# Side-chain changes in a minibinder against a chitobiose-specific enzyme IIB

A surface that mixes exposed methionines with polar loops poses a double problem: a binder must cover the nonpolar side chains while replacing the hydrogen bonds that nearby polar groups would otherwise make with water. A 92-residue minibinder faced such a site on the N,N'-diacetylchitobiose-specific enzyme IIB component of the phosphotransferase system (PTS).

Target sequence: MKKIMLCCSAGMSTSLLVKKMIAEAEQRGLPVEINAFGVAEFDRQVGHYQVVLLGPQVKYMQKDLQKQADKYGIRVEPINMMDYGMQKGGAVLDFALSLIDNKN

Starting binder: SYTYVERIVAGLQDYIFNDDDAFDRLMNGTDDEIRAELEDFIENFDDRYGDLSDKELGERMDRGERRKLGKMTEAQRAKQIRIFEILEELLQ

The two are predicted to dock like this:
């Protein structure tokens, strides 16, 4: 099962994108756990996931959040701004999977 | 840090979702009307947004999402996607 965390500033701004990512995974028959959290939840939640994708609004925090995630060996990477704006759940899912598999 | 293209995309989200007049024009516009407004937006981007930091742009995106994202109809969400497709064409 692939475990993907999305992180945003308010905890609600990525919930539509998560729904689209889950729908795409279901259509592909991929077992996934995908959840979104606000930055305040980051420390408590990050260790349960294989990768963290940042909403573009918190891209500026990437270095600091990566330092917190390094103790778990988890990559923290921003979502492509255009994919986010268009709510491309398949593209964002592909990006997360590539980071887990180190295939990029 | 944001690339220049990323700053434009972030700025457009601020432009649409934190200005009710711009929201109404773009949600109700034809493709030609949207293209014309986005061309003007890009041309004037530095004057309007050049002094804002990446952090300030991100904060504006958050505000716009809180104001509009949960309140948009399916038709408006489809139009948002179309607006961003046209932006992508203009930035190629």
């Amino acid at each position: 099962m692939k475990k993907i965390m999305l992180c945003c500033s308010a905890g609600m701004s990525t919930s539509l994108l998560v729904k689209k990512m889950i729908a795409e995974a279901e259509q592909r028959g991929l077992p996934v756990e995908i959840n979104a959290f606000g930055v305040a939840e980051f420390d408590r939640q990050v260790g349960h996931y294989q990768v963290v994708l940042l909403g573009p609004q918190v891209k500026y925090m990437q270095k600091d959040l990566q330092k917190q995630a390094d103790k778990y060996g988890i990559r923290v990477e921003p979502i492509n701004m255009m994919d986010y704006g268009m709510q491309k759940g398949g593209a964002v899912l592909d990006f997360a999977l590539s980071l887990i598999d180190n295939k990029n | 840090s944001y690339t220049y293209v990323e700053r434009i995309v972030a700025g457009l989200q601020d432009y649409i979702f934190n200005d009710d007049d711009a929201f109404d024009r773009l949600m109700n516009g034809t493709d030609d009307e949207i293209r014309a407004e986005l061309e003007d937006f890009i041309e004037n981007f530095d004057d309007r947004y050049g002094d804002l930091s990446d952090k300030e742009l991100g904060e504006r995106m958050d505000r716009g999402e809180r104001r509009k994202l949960g309140k948009m109809t399916e038709a408006q969400r489809a139009k948002q996607i179309r607006i961003f497709e046209i932006l992508e064409e203009l930035l190629q």

All structures and binding effects described here came from computation, not experiment. Each mutant was made from, and compared with, the best design up to that point, called the reference. The first reference was the starting binder, which met the target through its N-terminal loop and helices 1, 4 and 5.

## Helices 1 and 4 around target Gln57 and Met81

The first mutant had valine in place of Ala10, a helix 1 residue that grazed target Met81. It was predicted to bind about as well as the reference and was not kept. Valine settled against target Met81, but binder Met61 lost contact with that residue, one of several exchanges that may have cancelled out.

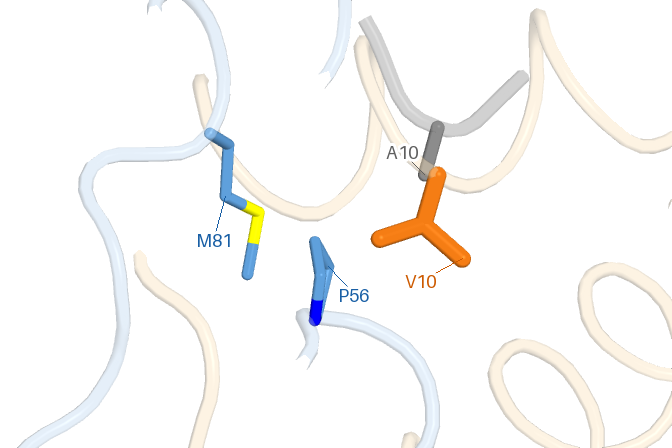
Valine (orange) in place of Ala10 (gray), with target Pro56 and Met81 (blue). Dashes in these pictures mark polar contacts in a single prediction; the description keeps to bonds found in a majority of the models.

Methionine in place of Asp62 altered a helix 4 residue that hydrogen-bonded to target Ser9 and lay against Gln57. Modelled binding was impaired, and aspartate stayed. Methionine touched target Ser9, Gln57 and Tyr60, but the hydrogen bond disappeared and the binder shifted, suggesting that nonpolar contact was a poor substitute at this serine.

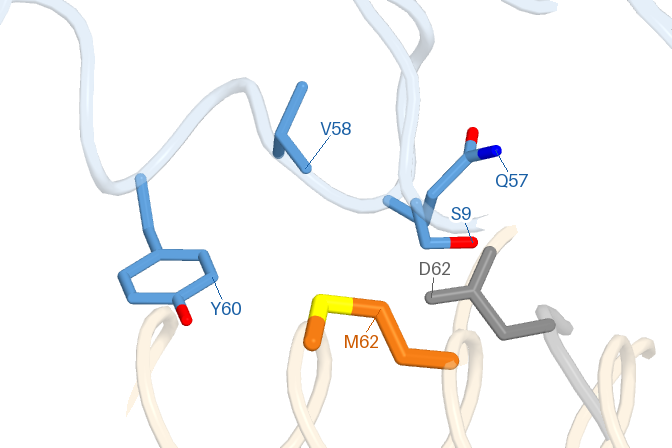
Methionine in place of Asp62, with target Ser9, Gln57, Val58 and Tyr60.

The next mutant combined methionine in place of Glu6, glutamine in place of Met61 and serine in place of Glu65. Glu6 had formed a salt bridge with target Lys59 and touched Met81; Met61 had rested on target Gln57 and Met81; Glu65 had hydrogen-bonded to target Gln57 and Tyr84. Together the changes lowered predicted affinity greatly and were dropped. The mutant could not be placed reliably on the target, so its contacts were unknown and no single change could be blamed.

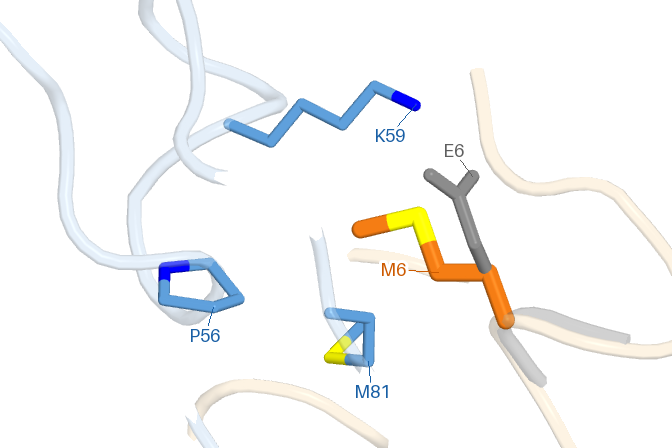
Methionine in place of Glu6, overlaid on the earlier design's pose, with target Pro56, Lys59 and Met81.

Leucine in place of Ile16 changed a helix 1 position without lasting target contact. The computed verdict was a gain, and this mutant became the reference. Leucine also stayed clear of the target, so contacts did not explain the result; its greater preference for helices may have helped.

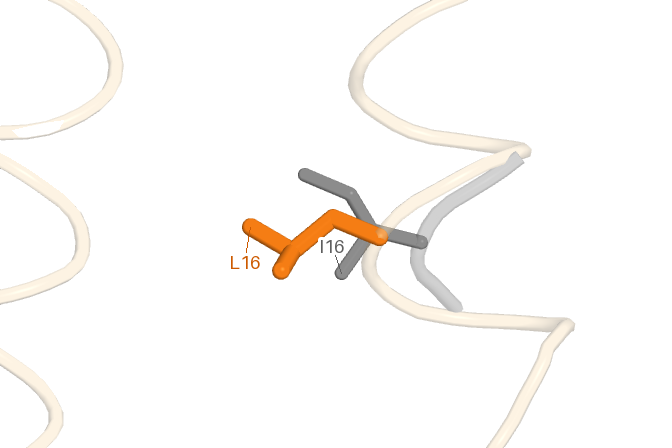
Leucine in place of Ile16, with no target residue near enough to draw.

Aspartate in place of Glu6 shortened the helix 1 side chain beside target Lys59 and Met81. Against the reference, this was predicted to be the weaker binder, and it was set aside. Both the salt bridge and the methionine contact survived, though the shorter chain perhaps made them with poorer geometry.

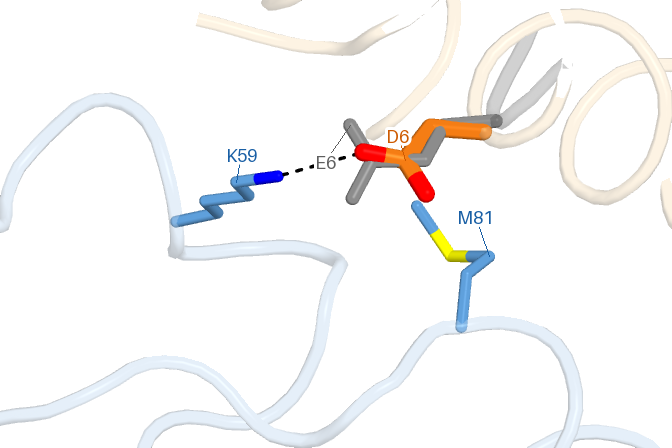
Aspartate in place of Glu6, with target Lys59 and Met81.

Serine in place of Gly58 added a side chain where helix 4 only brushed target Gln57. Predicted binding suffered, so glycine remained. Serine pressed against Gln57, while binder Glu65 lost a hydrogen bond to target Ser13. There may have been too little room for even this small addition.

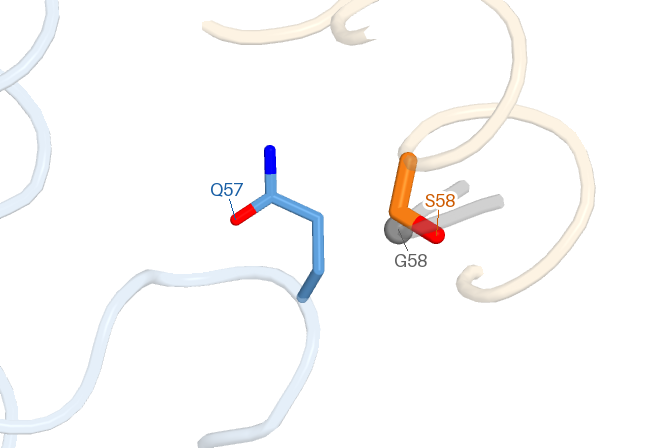
Serine in place of Gly58, with target Gln57.

## Target Tyr84 and the flanks of the interface

Phenylalanine in place of Gln13 changed a helix 1 residue that scarcely reached target Met81, Tyr84 and Gly85. It raised predicted affinity and joined Leu16 in the reference. The ring lay against target Tyr84 and Gly85, plausibly because a flat aromatic face suited the tyrosine and the backbone left exposed by glycine.

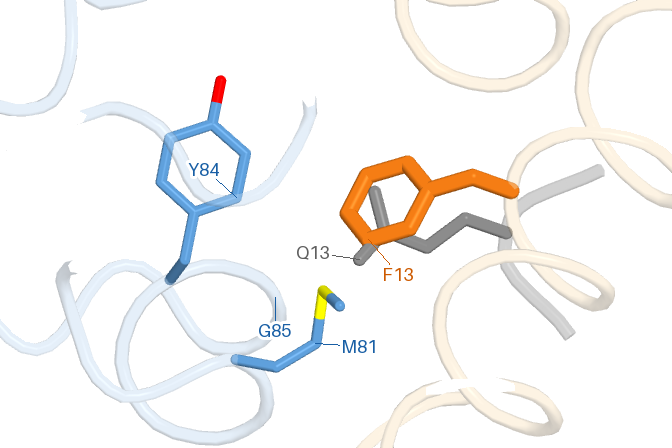
Phenylalanine in place of Gln13, with target Met81, Tyr84 and Gly85.

Alanine in place of Lys55 trimmed a helix 4 side chain that leaned on target Tyr60. The prediction was a loss, and lysine was retained. Alanine still touched the tyrosine but presumably covered less of its ring than the long lysine chain had.

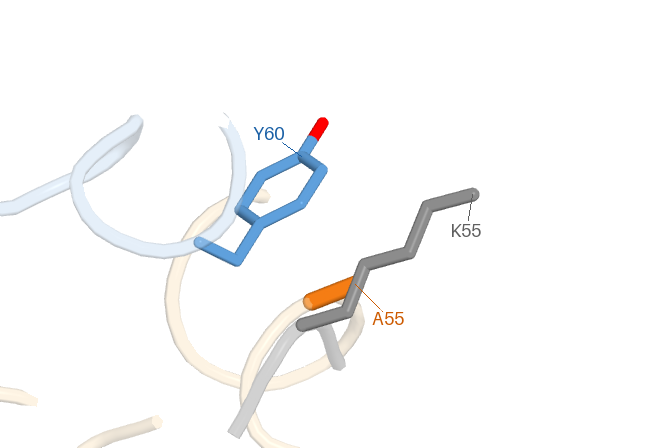
Alanine in place of Lys55, with target Tyr60.

Leucine in place of Phe13 was combined with tyrosines in place of Met61 and Asp62. Phe13 had covered target Tyr84 and Gly85; Met61 had touched target Pro56, Gln57, Met81 and Tyr84; Asp62 had bonded to target Ser9. The mutant was expected to bind far more weakly than the reference and was discarded. Leu13 missed target Gly85, and Tyr61 gave up target Met81 and Tyr84. Tyr61 and Tyr62 hydrogen-bonded to the target backbone at Gln57 and Ala10, respectively, but the Ser9 bond vanished, as did that between binder Glu65 and target Gln57. The new bonds apparently failed to offset the combined losses.

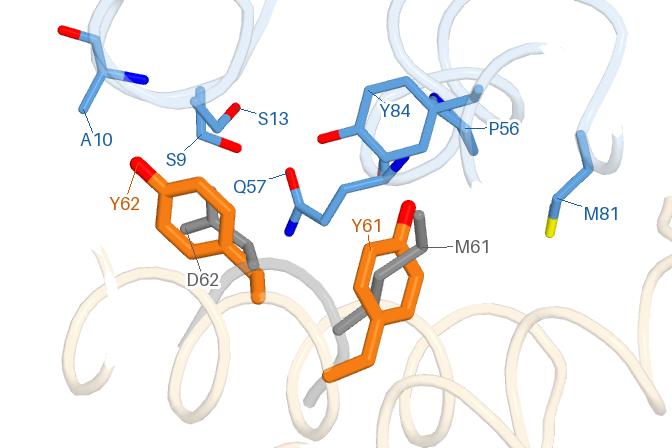
Tyrosines in place of Met61 and Asp62, with target residues including Ser9, Ala10, Pro56 and Gln57.

Alanine in place of Glu88 removed a helix 5 carboxylate next to target Met82. No net effect on modelled binding followed, and the reference stood. Alanine preserved the contact, suggesting that the charge mattered little here.

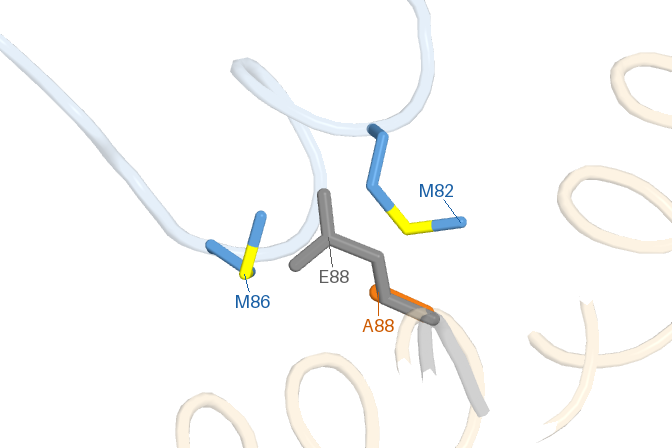
Alanine in place of Glu88, with target Met82 and Met86.

Serine in place of Phe13 put a small polar group where the ring had met target Tyr84 and Gly85. This lowered computed affinity sharply, and phenylalanine stayed. Serine made no persistent target contact, and binder Arg77 parted from target Leu16. The result supported a need for a large side chain at binder position 13.

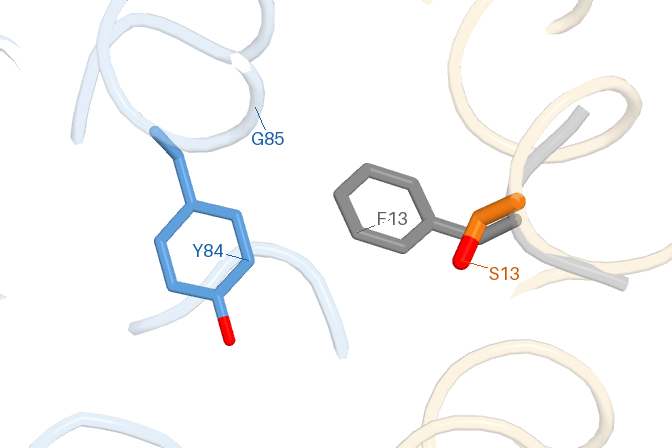
Serine in place of Phe13, with target Tyr84 and Gly85.

Another mutant carried phenylalanine in place of Tyr2, methionine in place of Phe13 and valine in place of Glu88. Tyr2, in the N-terminal loop, had hydrogen-bonded to the backbone of target Pro56; Phe13 had covered target Tyr84 and Gly85; Glu88 had touched target Met82. The predicted verdict was a large loss, and none was kept. Phe2 remained in contact but lacked the bonding hydroxyl, Met13 reached only target Tyr84, and Val88 still met target Met82. Both the missing bond and the uncovered glycine could have contributed.

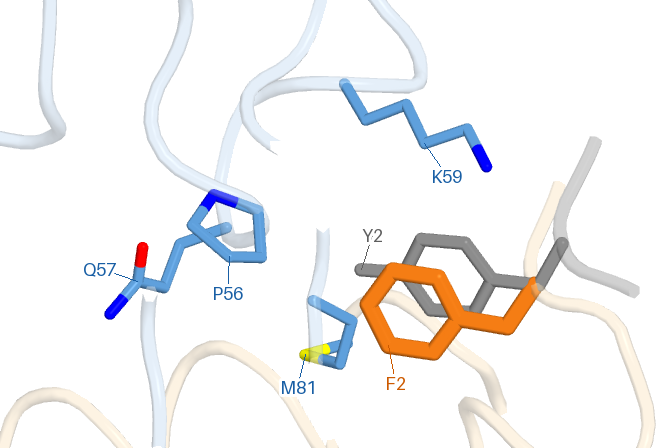
Phenylalanine in place of Tyr2, with target Pro56, Gln57, Lys59 and Met81.

## The target's Ser9–Leu16 segment and the wider helical face

Phenylalanine in place of Arg66 altered a helix 4 residue at the fringe of target Ser9 and Ala10. The mutant was predicted to be about as good a binder as the reference, which was retained. The ring found target Met12, apparently too peripheral a contact to add much.

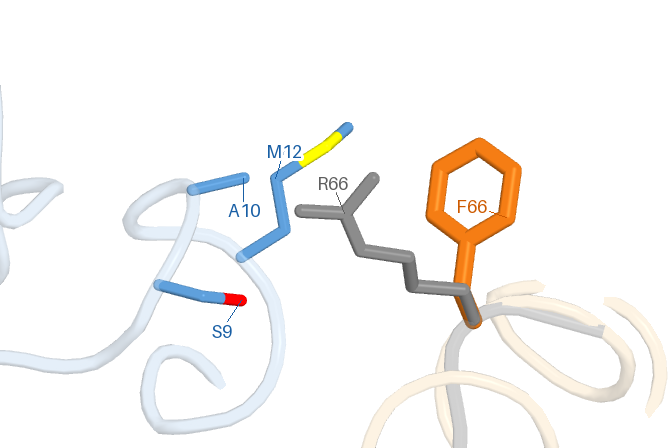
Phenylalanine in place of Arg66, with target Ser9, Ala10 and Met12.

Valine in place of Glu6 introduced a branched, nonpolar residue where glutamate had engaged target Lys59 and Met81. Computed binding was impaired, and the change was dropped. Valine touched both residues but could not form the salt bridge, and the backbone of binder Ser1 lost its hydrogen bond to that lysine. Together with the aspartate mutant, this suggested that both charge and reach mattered.

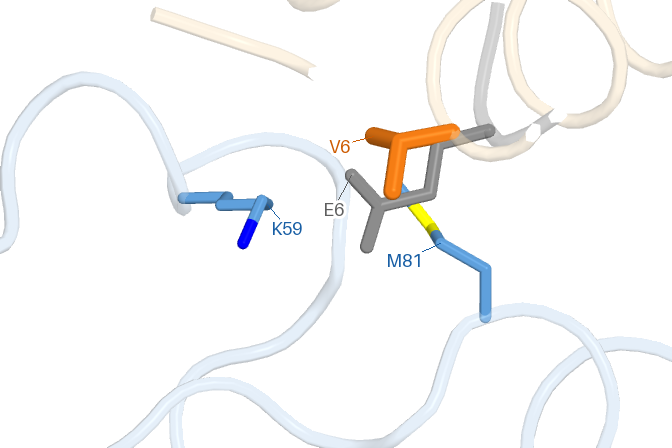
Valine in place of Glu6, with target Lys59 and Met81.

Valine in place of Ala10 returned alongside arginine in place of Lys68 and tyrosine in place of Leu69. Ala10 had skimmed target Met81; on helix 4, Lys68 had no stable target partner and Leu69 had touched target Met12. The combination raised predicted affinity and became the reference. Val10 contacted target Met81, Arg68 remained unengaged, and Tyr69 lay across target Ser13 and Leu16. The broad tyrosine ring was a plausible contributor, since valine alone had been neutral earlier, but its effect was not isolated.

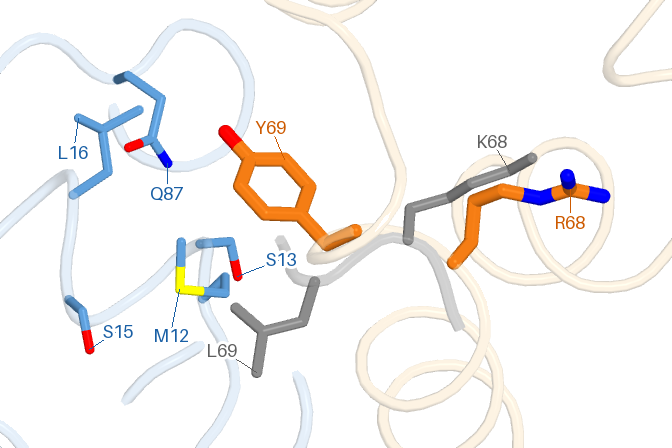
Tyrosine in place of Leu69 and arginine in place of Lys68, with target Met12, Ser13, Ser15, Leu16 and Gln87.

Phenylalanine in place of Leu12 enlarged a helix 1 residue that lacked consistent target contact. The calculation returned a gain, and the change was carried forward. Phe12 did not engage the target either, but neighbouring Phe13 recovered a contact with target Gly85 lost in the preceding step. Altered packing within the binder may have repositioned that ring.

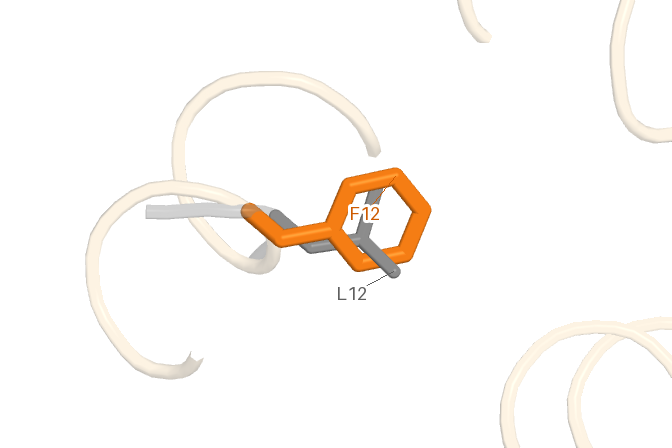
Phenylalanine in place of Leu12, with no target residue near enough to draw.

Isoleucine in place of Arg66 was tested with two helix 5 changes, glutamate in place of Phe84 and methionine in place of Leu87. Arg66 by then hydrogen-bonded to the backbone of target Ala10; Phe84 covered target Gly85 and Met86; Leu87 touched target Met82. This mutant was predicted to bind more weakly than the reference and was not adopted. Ile66 traded the bond for contact with target Met12, Glu84 set a charge against the patch the ring had covered, and Met87 hardly reached target Met82. Any of these might have been costly, although replacing Arg66 alone had been neutral in an earlier reference.

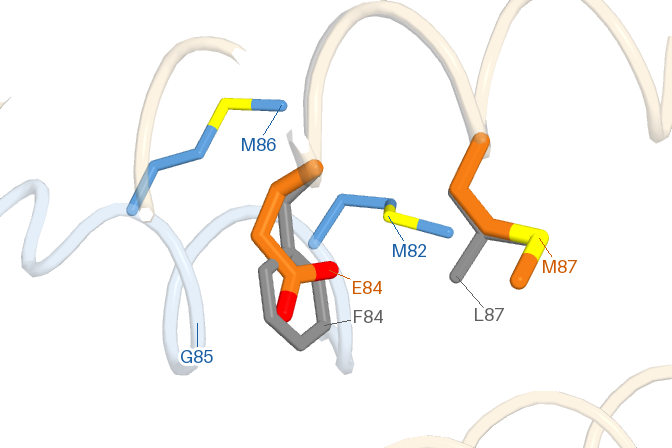
Glutamate in place of Phe84 and methionine in place of Leu87, with target Met82, Gly85 and Met86.

Leucine in place of Glu65 changed the helix 4 residue that hydrogen-bonded to target Ser13, Gln57 and Tyr84. Modelled binding was severely impaired, and glutamate was kept. Leucine rested on target Tyr84 and Gly85, while binder Phe13 lost contact with that tyrosine. A hydrocarbon side chain could not accept the hydrogen bonds and probably left the target's polar groups unsatisfied.

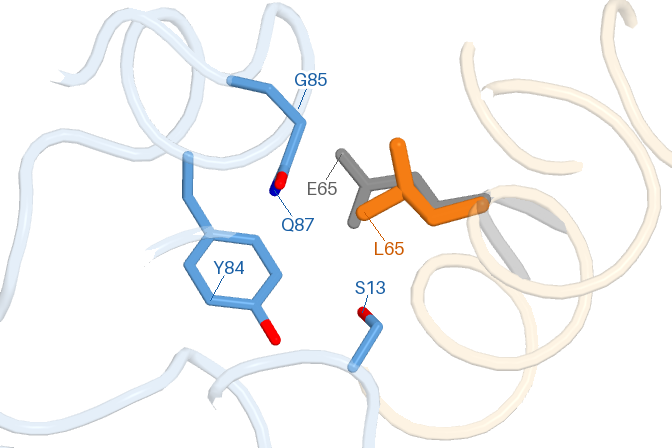
Leucine in place of Glu65, with the earlier binder overlaid on the new pose beside target Ser13, Tyr84, Gly85 and Gln87.

## The interface as a whole

The best design carried Val10, Phe12, Phe13, Leu16, Arg68 and Tyr69. It was predicted to bind far better than the starting binder, with a confidently modelled interface.

Final binder: SYTYVERIVVGFFDYLFNDDDAFDRLMNGTDDEIRAELEDFIENFDDRYGDLSDKELGERMDRGERRRYGKMTEAQRAKQIRIFEILEELLQ

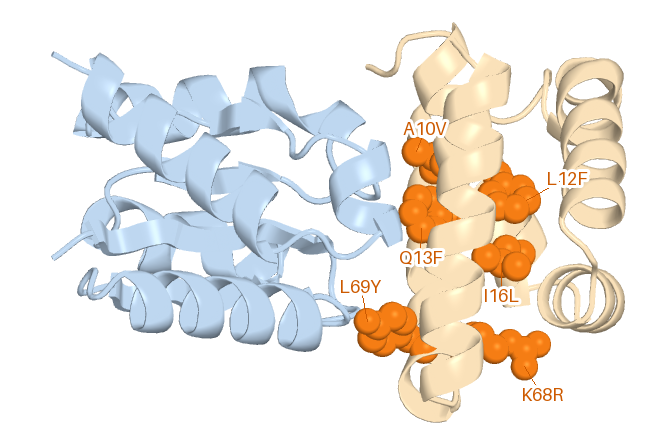
The final complex, with the target in pale blue, the binder in pale orange and side chains that differ from the start as orange spheres.

At the target's polar groups, the predictions favored acidic partners: binder Glu65 for target Ser13, Gln57 and Tyr84, Asp62 for target Ser9, and Glu6 for target Lys59. Around these, they favored an aromatic ring at binder position 13 over target Tyr84 and Gly85, the long Lys55 against target Tyr60, and glycine at position 58. Binder Phe12 and Leu16 helped without steady target contact. Support for binder Tyr2, Tyr69 and the nonpolar Val10, Met61, Phe84 and Leu87 was less direct, resting on their contacts and on combined changes. The substitutions to avoid, by these predictions, were nonpolar residues in place of Glu6, Asp62 or Glu65, shorter side chains at positions 6, 13 and 55, and added bulk at position 58.